Target, a bacterial DUF4176 domain-containing protein: MKFLAIGSIVKLKKGEHLLMITSRLPLYNNEGNIGYFEYLACLYPEGFSEKESFFFNHDDIEEILFEGFESSQENDFQKHIEEVLPSIKYPRLTIL

Starting nanobody, numbered sequentially along its chain: QVQLQESGGGLVQPGGSLRLSCAASGSISSINVMGWYRQAPGKQRELVAAIFDDGSTIYADSVKGRFTISRDNAKNTVYLQMNSLKPEDTAVYYCTALSFILNQLYWGQGTQVTVSS

Predicted structure:
Amino acid sequence: MKFLAIGSIVKLKKGEHLLMITSRLPLYNNEGNIGYFEYLACLYPEGFSEKESFFFNHDDIEEILFEGFESSQENDFQKHIEEVLPSIKYPRLTIL
Amino acid sequence: QVQLQESGGGLVQPGGSLRLSCAASGSISSINVMGWYRQAPGKQRELVAAIFDDGSTIYADSVKGRFTISRDNAKNTVYLQMNSLKPEDTAVYYCTALSFILNQLYWGQGTQVTVSS
């Protein structure tokens, strides 16, 4: 799976808002059960808000409107997480 | 912020052994994966081995059975024991640390390993 870069703008299948990706592989504590989502995002164009953040996975995305900048550091990060993700101890969580 | 310092590289004959060390400092409680990449002249950088915070490990096929990654939690140090070294193992070896919560991949400056007669 190729991860989207920081700054990518997406629309979710079950959502009405545009979102901007701010994190990959965020951990989430689901009532004591720690797992991960593939993405964390904020509202676009509103930007970061402590009150509104969105956790989701790649297959929750309906449309990719913009792909963020892929520096060499971003490419290195994406390659590394792709190589280690199959061995991650945390379960992947899903949205309802 | 995480700083990584590698040590243990050098010149060794084929069939010999080396042990690389990587000491982590800074915000080390957030690190989930530590590991080693290597880059030989004219080649792309490749994953050699990684160890997760639960102790599970992964290895590149080219080093399985010869290299062992381990972690000393008390010293915040990861080790790469390299046995049965071959000229093909000649490379700069980079320590890495991955933090899921910081969404960051940290790199050391690298240590040279040369396997030659």

All structures and binding effects described here were predicted by computation, and none was measured.

## Trial 1: F100D + N103H

Both substitutions fell in the binder's CDR3. The starting design had no reliable pose, so the original residues had no assignable contacts. Against the target, the variant was predicted to perform worse than the start. It also lacked a dependable pose, leaving the cause unknown.

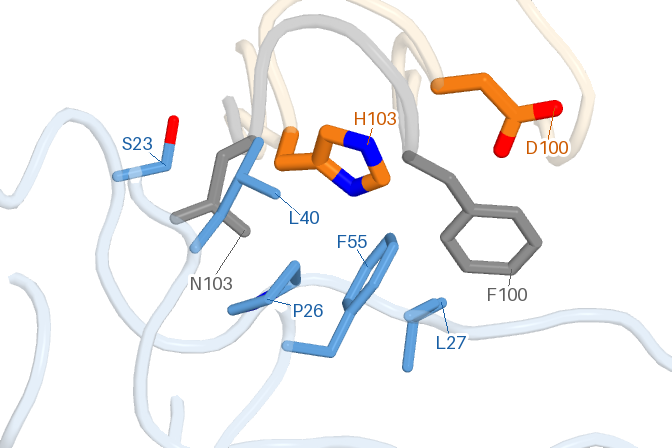
F100D + N103H near target P26, L27 and F55, with the old binder laid onto the new pose (old side chains gray, new orange, target blue). These views use one predicted model apiece and draw its polar contacts as dashes; some don't hold up in repeat predictions, and the text doesn't count them.

## Trial 2: L98N + F100I

Two hydrophobic CDR3 residues with no known partners were replaced, one by a polar amide and one by a branched aliphatic side chain. All told, the variant was expected to bind more weakly. Its placement remained too uncertain to suggest why.

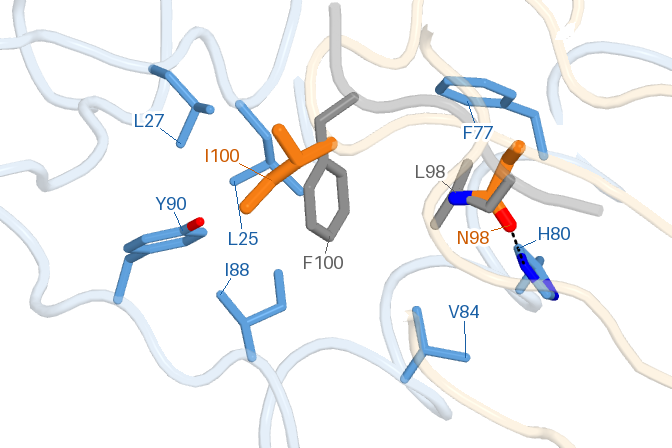
L98N + F100I near target L25, L27, F77 and H80.

## Trial 3: V33Y + L105K

This pair put an aromatic ring in CDR1 and a positive charge in CDR3, again at positions without established contacts. In the variant, the modelled interaction was weakened. No trustworthy pose emerged, and the starting design was kept.

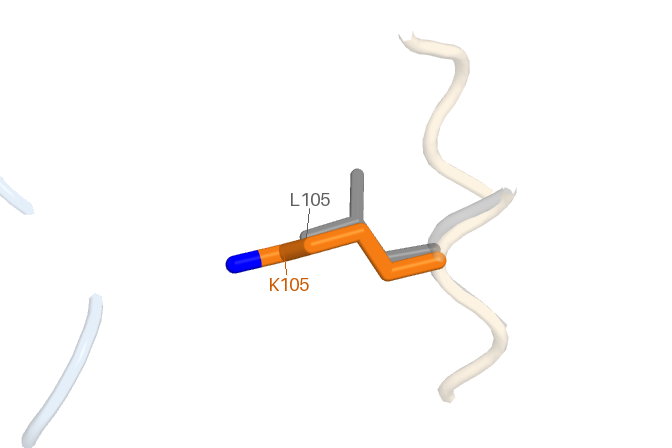
L105K, with the old binder laid onto the new pose and no target residue close enough to draw.

## Trial 4: D53A + L105F

A negative charge was removed from CDR2 and a CDR3 leucine was enlarged, neither residue having a defined partner. With these substitutions, predicted affinity fell. The binding mode was still unresolved, so no contact could account for the decline.

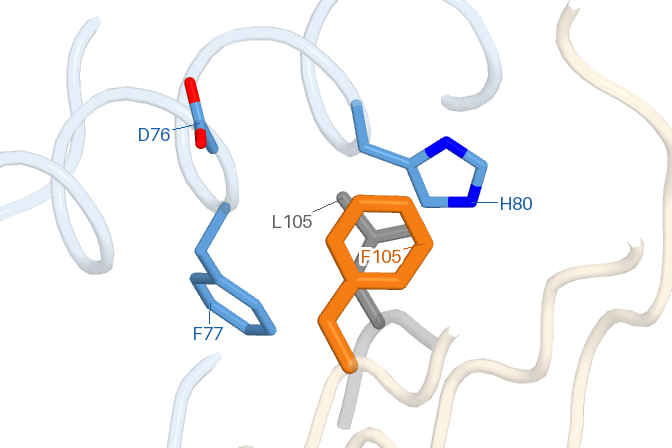
L105F near target D76, F77 and H80.

## Trial 5: L98W + N103I

Both substitutions added nonpolar bulk to CDR3, whose contacts were still unknown. The predicted effect was weaker binding. Extra hydrophobic surface at these two positions was not enough to settle the nanobody on the target.

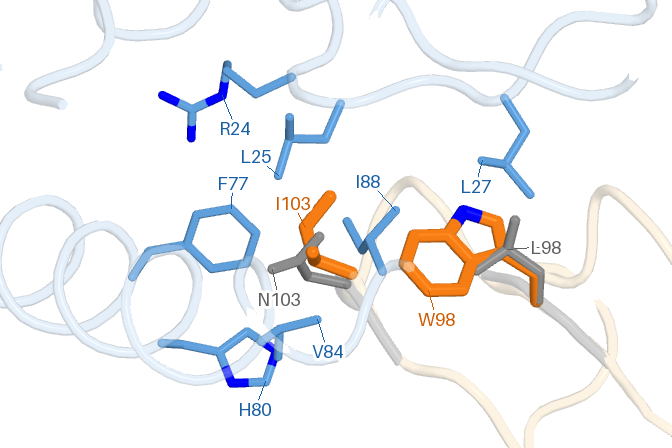
L98W + N103I near target R24, F77 and H80, with the old binder laid onto the new pose.

## Trial 6: F52D + L105P

An aspartate replaced a CDR2 phenylalanine and a proline replaced a CDR3 leucine, both without assigned contacts. The variant was computed to perform worse than the working design, which was still the starting sequence. Proline restricts a loop's backbone, but without a credible pose its part could not be judged.

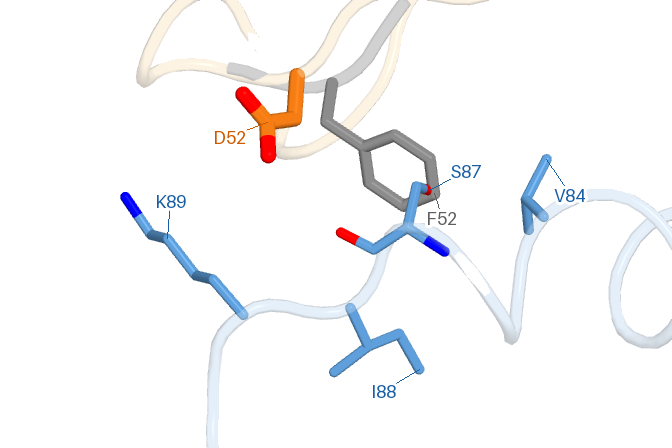
F52D near target V84, S87, I88 and K89.

## Trial 7: S56N + N103Q

Two polar residues with no known partners were lengthened, one in CDR2 and one in CDR3. All told, the variant was predicted to bind far more strongly, and it became the working design.

A defined pose now appeared. Binder N56 hydrogen-bonded to the backbone of target S87 and lay against K89. Binder Q103 hydrogen-bonded to both the backbone and side chain of target R24, while contacting I6, S23 and F77. The amides plausibly anchored two loops at separate points, although their individual contributions were not isolated.

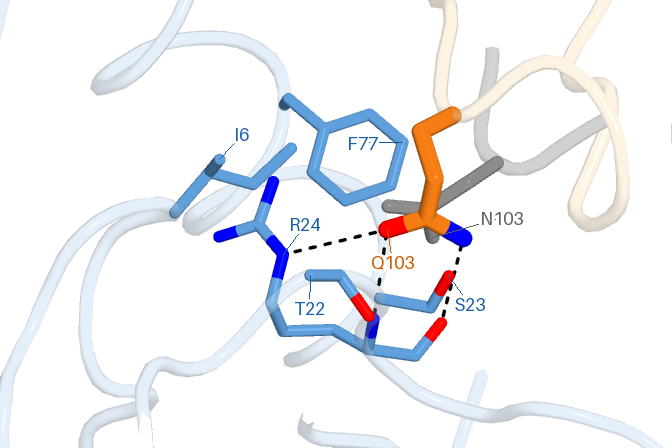
N103Q near target I6, S23, R24 and F77.

## Trial 8: F52T + L105M

In the working design, binder F52 rested on target V84, S87 and I88, at the end of a helix. Binder L105 met D76, F77 and H80 earlier along that helix. In the variant, the predicted interaction was greatly weakened, and the pose became uncertain. Threonine probably covered too little of the patch beneath the ring, though the more flexible methionine may also have contributed.

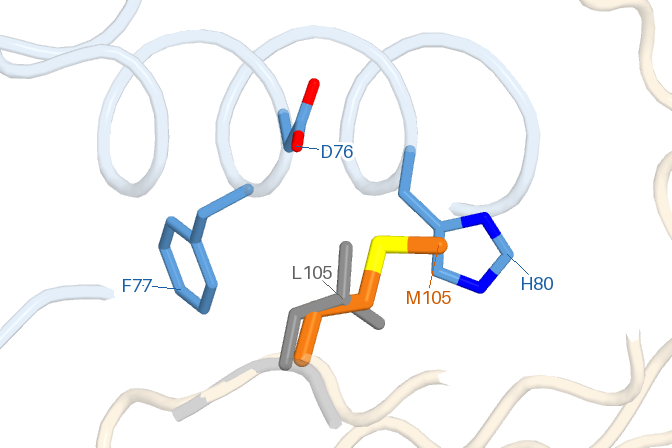
L105M near target D76, F77 and H80.

## Trial 9: F52V + D54N

These CDR2 substitutions replaced F52, with its contacts to target V84, S87 and I88, and D54, which lay against target K89. Predicted affinity fell, and the variant was set aside.

Binder V52 retained only I88, while N54 merely grazed S87, I88 and K89. Elsewhere, binder Q103 lost contact with target F77. Valine was hydrophobic but apparently too small to span the patch that phenylalanine covered.

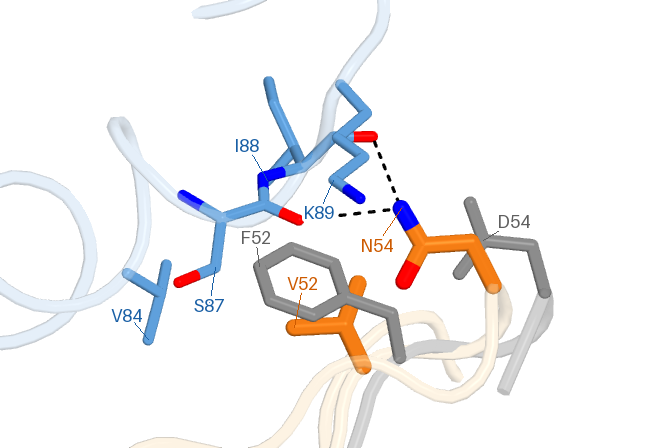
F52V + D54N near target V84, S87, I88 and K89.

## Trial 10: I58T + Q103D

Binder I58, in CDR2, sat against target V84 and S87, while Q103 made its hydrogen bonds to R24. The expected effect of replacing them was that binding became neither appreciably stronger nor weaker, and the working design was retained.

Binder T58 only brushed S87. D103 lost I6 but kept S23, F77 and the hydrogen bond to the R24 backbone, and formed a salt bridge with that arginine. The charge pairing may have offset the lost packing, or both changes may have mattered little.

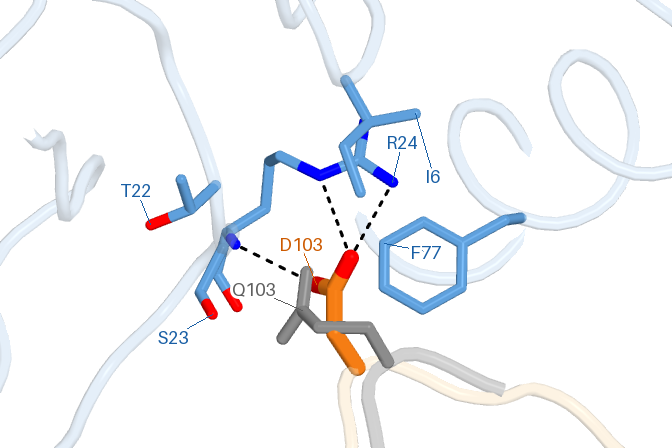
Q103D near target S23, R24 and F77.

## Trial 11: F52L + Q103M

Leucine replaced the ring lying over target V84, S87 and I88, and methionine replaced the amide bonded to target R24. Against the target, the variant was predicted to perform far worse than the working design. No reliable pose remained. Methionine resembles glutamine in length but cannot reproduce its hydrogen bonds, so the pair probably undermined a polar anchor and a hydrophobic contact at once.

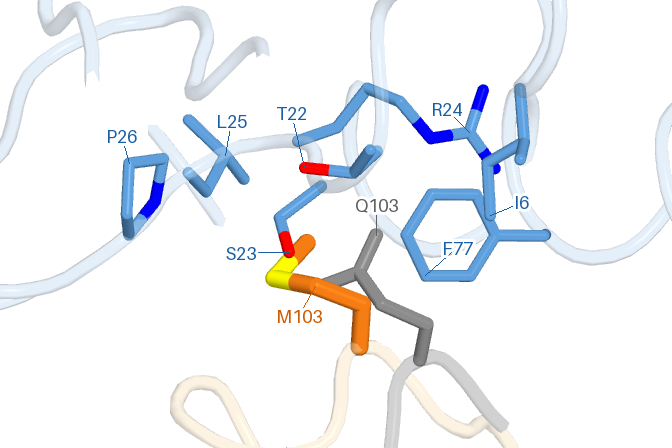
Q103M near target S23, R24 and F77.

## Trial 12: F100Y + L105N

Binder F100 contacted the hydrophobic target residues L25, L27 and I88, and L105 contacted D76, F77 and H80. All told, the variant was expected to bind much more weakly, and it could not be placed with confidence. Both substitutions introduced polar groups, which may have been costly to bury against the leucines and F77.

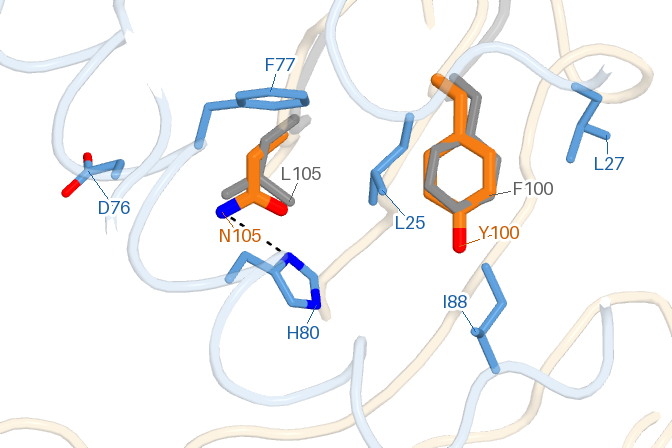
F100Y + L105N near target L25, L27, F77 and H80.

## Trial 13: L98N + F100I

The pair from trial 2 was now made in the working design. Here binder L98 nestled against F77, H80 and I81 on the target helix, and F100 against L25, L27 and I88. The modelled interaction was sharply weakened, and the defined pose was lost. An amide seemed poorly suited to the largely nonpolar site of L98, although an effect of I100 could not be excluded.

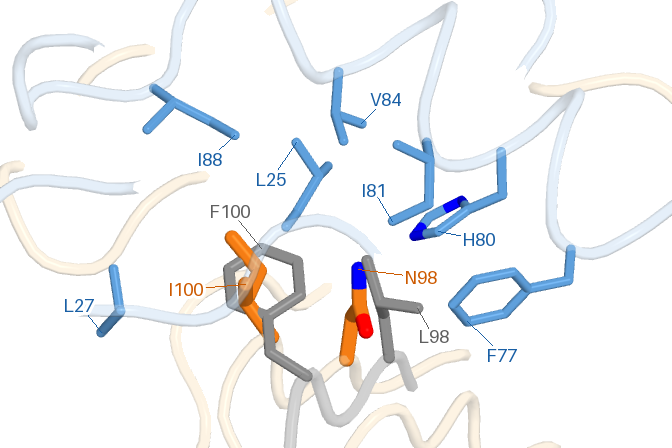
L98N + F100I near target L25, L27, F77, H80 and I81.

## Trial 14: D54A + F100V

Both side chains were made smaller: binder D54 beside target K89, and F100 on target L25, L27 and I88. Predicted affinity rose greatly, and the variant became the working design.

Binder A54 still met K89, while V100 only skimmed R24, L25 and P26. These sparser contacts did not explain the gain. Removing the ring may have relieved crowding, or removing the carboxylate may have reduced the cost of shedding water at the interface.

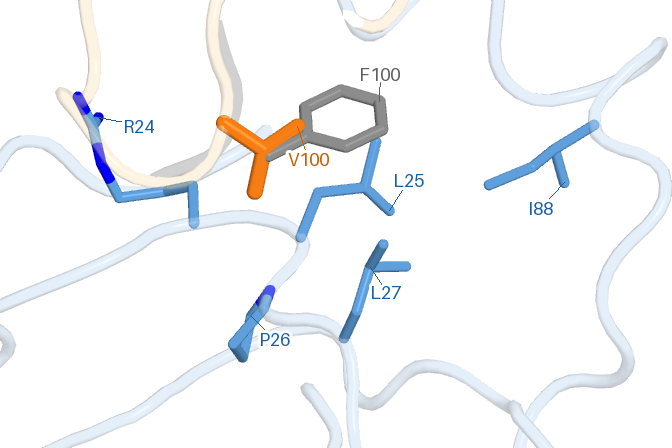
F100V near target R24, L25, P26 and L27.

## Trial 15: V100L + Q104F

Both CDR3 residues made only glancing contacts, V100 with target R24, L25 and P26, and Q104 with target F77. The predicted effect of enlarging them was stronger binding, and both substitutions were carried forward.

Binder L100 reached target L25 and L27, and F104 settled against Q73 on the helix. Leucine plausibly restored hydrophobic contact without the bulk of a ring, while F104 extended the interface. Either could have supplied the improvement.

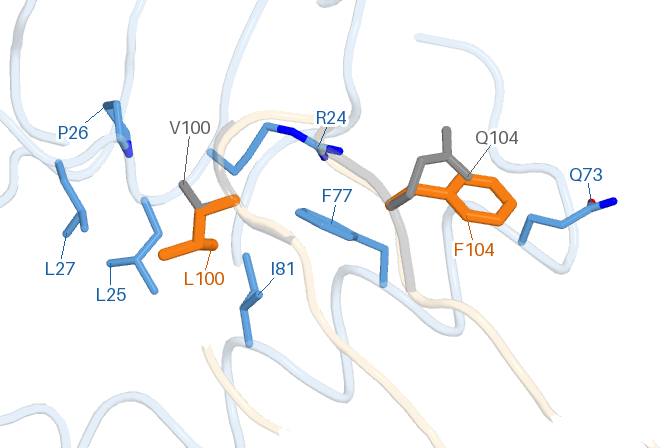
V100L + Q104F near target L25, L27, Q73 and F77.

## Trial 16: I58N + L100F

Binder I58 covered target V84 and S87, and L100 lay on target L25 and L27. The variant was computed to perform far worse than the working design.

Binder N58 gained a hydrogen bond to S87 but gave up V84, while F100 contacted the same two leucines. Elsewhere, binder L105 lost target F77, and Q103 picked up I6, which it had not touched in the working design. The ring may have displaced CDR3, consistent with trial 14, though the polar residue at 58 could have shared responsibility.

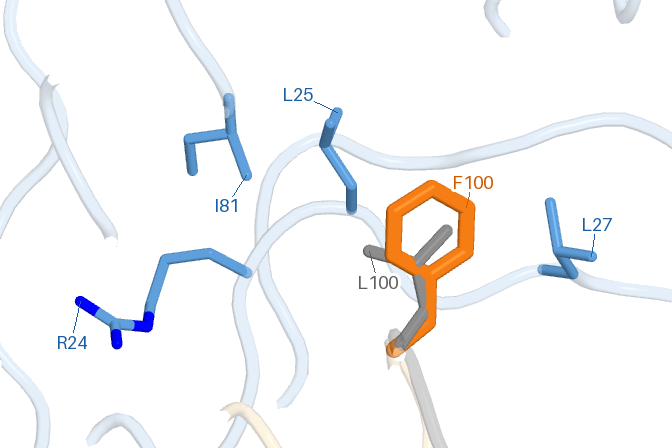
L100F near target R24, L25, L27 and I81.

## Trial 17: N56D + Q103N

Binder N56 was hydrogen-bonded to the backbone of target S87 and lay against K89. Q103 was bonded to target R24 and contacted S23 and F77. All told, the variant was predicted to bind far more weakly.

Binder N103 kept both hydrogen bonds to R24, though it packed less against that residue, and F104 lost target Q73. D56 lost its hydrogen bond and barely reached S87 and K89. Since a similarly short side chain had been tolerated at 103 in trial 10, N56D was the likelier cause: aspartate, unlike asparagine, cannot donate a hydrogen bond to a backbone carbonyl.

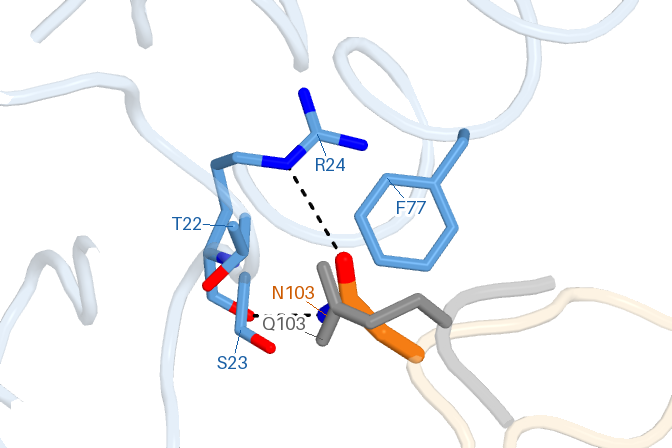
Q103N near target S23, R24 and F77.

## Trial 18: A54W + S99F

Large aromatic residues replaced binder A54, by now only lightly touching target K89, and CDR3 residue S99, which grazed target F77. In the variant, the predicted interaction was greatly weakened, and no dependable pose remained. One or both rings probably lacked room or distorted a loop.

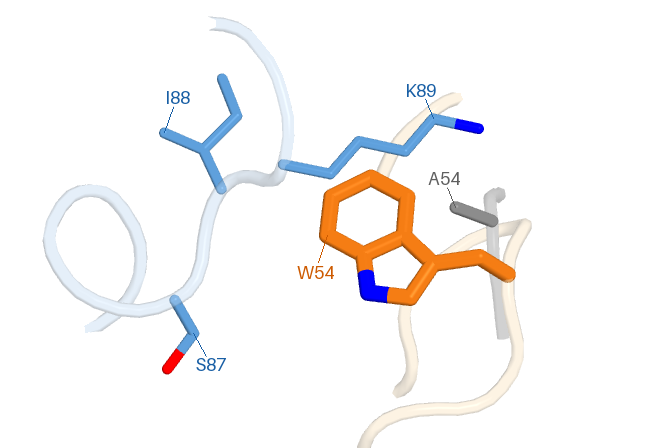
A54W near target S87, I88 and K89.

## What the predictions favored

The best design came from trial 15 and carried D54A + S56N + F100L + N103Q + Q104F. It was predicted to bind far better than the start, through a confidently modelled interface.

Final sequence: QVQLQESGGGLVQPGGSLRLSCAASGSISSINVMGWYRQAPGKQRELVAAIFDAGNTIYADSVKGRFTISRDNAKNTVYLQMNSLKPEDTAVYYCTALSLILQFLYWGQGTQVTVSS

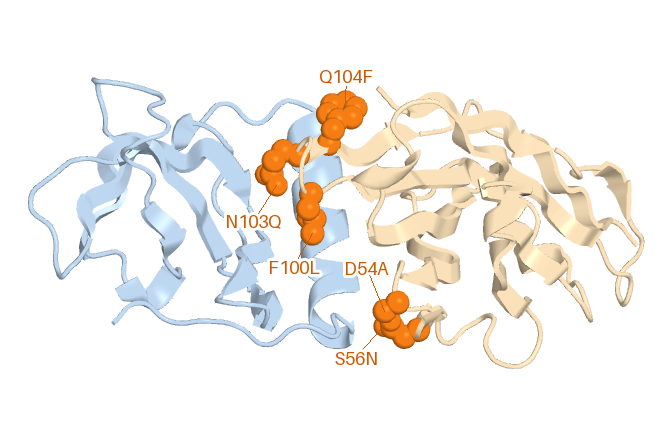
The whole final complex, with the target pale blue, the binder pale orange and side chains differing from the start shown as orange spheres.

The predictions favored a binder that covered the target helix from Q73 to S87 with hydrophobic side chains: leucines at 98 and 105 around target F77 and H80, and F52 and I58 around target V84 and S87, with F104 reaching Q73. A medium-sized aliphatic residue at binder position 100 suited target L25 and L27. The unaltered framework also took part: binder Y37 hydrogen-bonded to target H80 and E83, R45 formed a salt bridge with D76, and L47 and W107 rested on E83 and D76, respectively.

Two polar anchors complemented this packing: asparagine at binder position 56 for the backbone of target S87, and glutamine, or possibly aspartate, at 103 for target R24.

Because substitutions were always paired, the cautions apply to single positions only by inference. The predictions disfavored shrinking F52, placing polar residues at 98 or 105, putting rings at 54, 99 or 100, and giving up the hydrogen bonds at 56 or 103.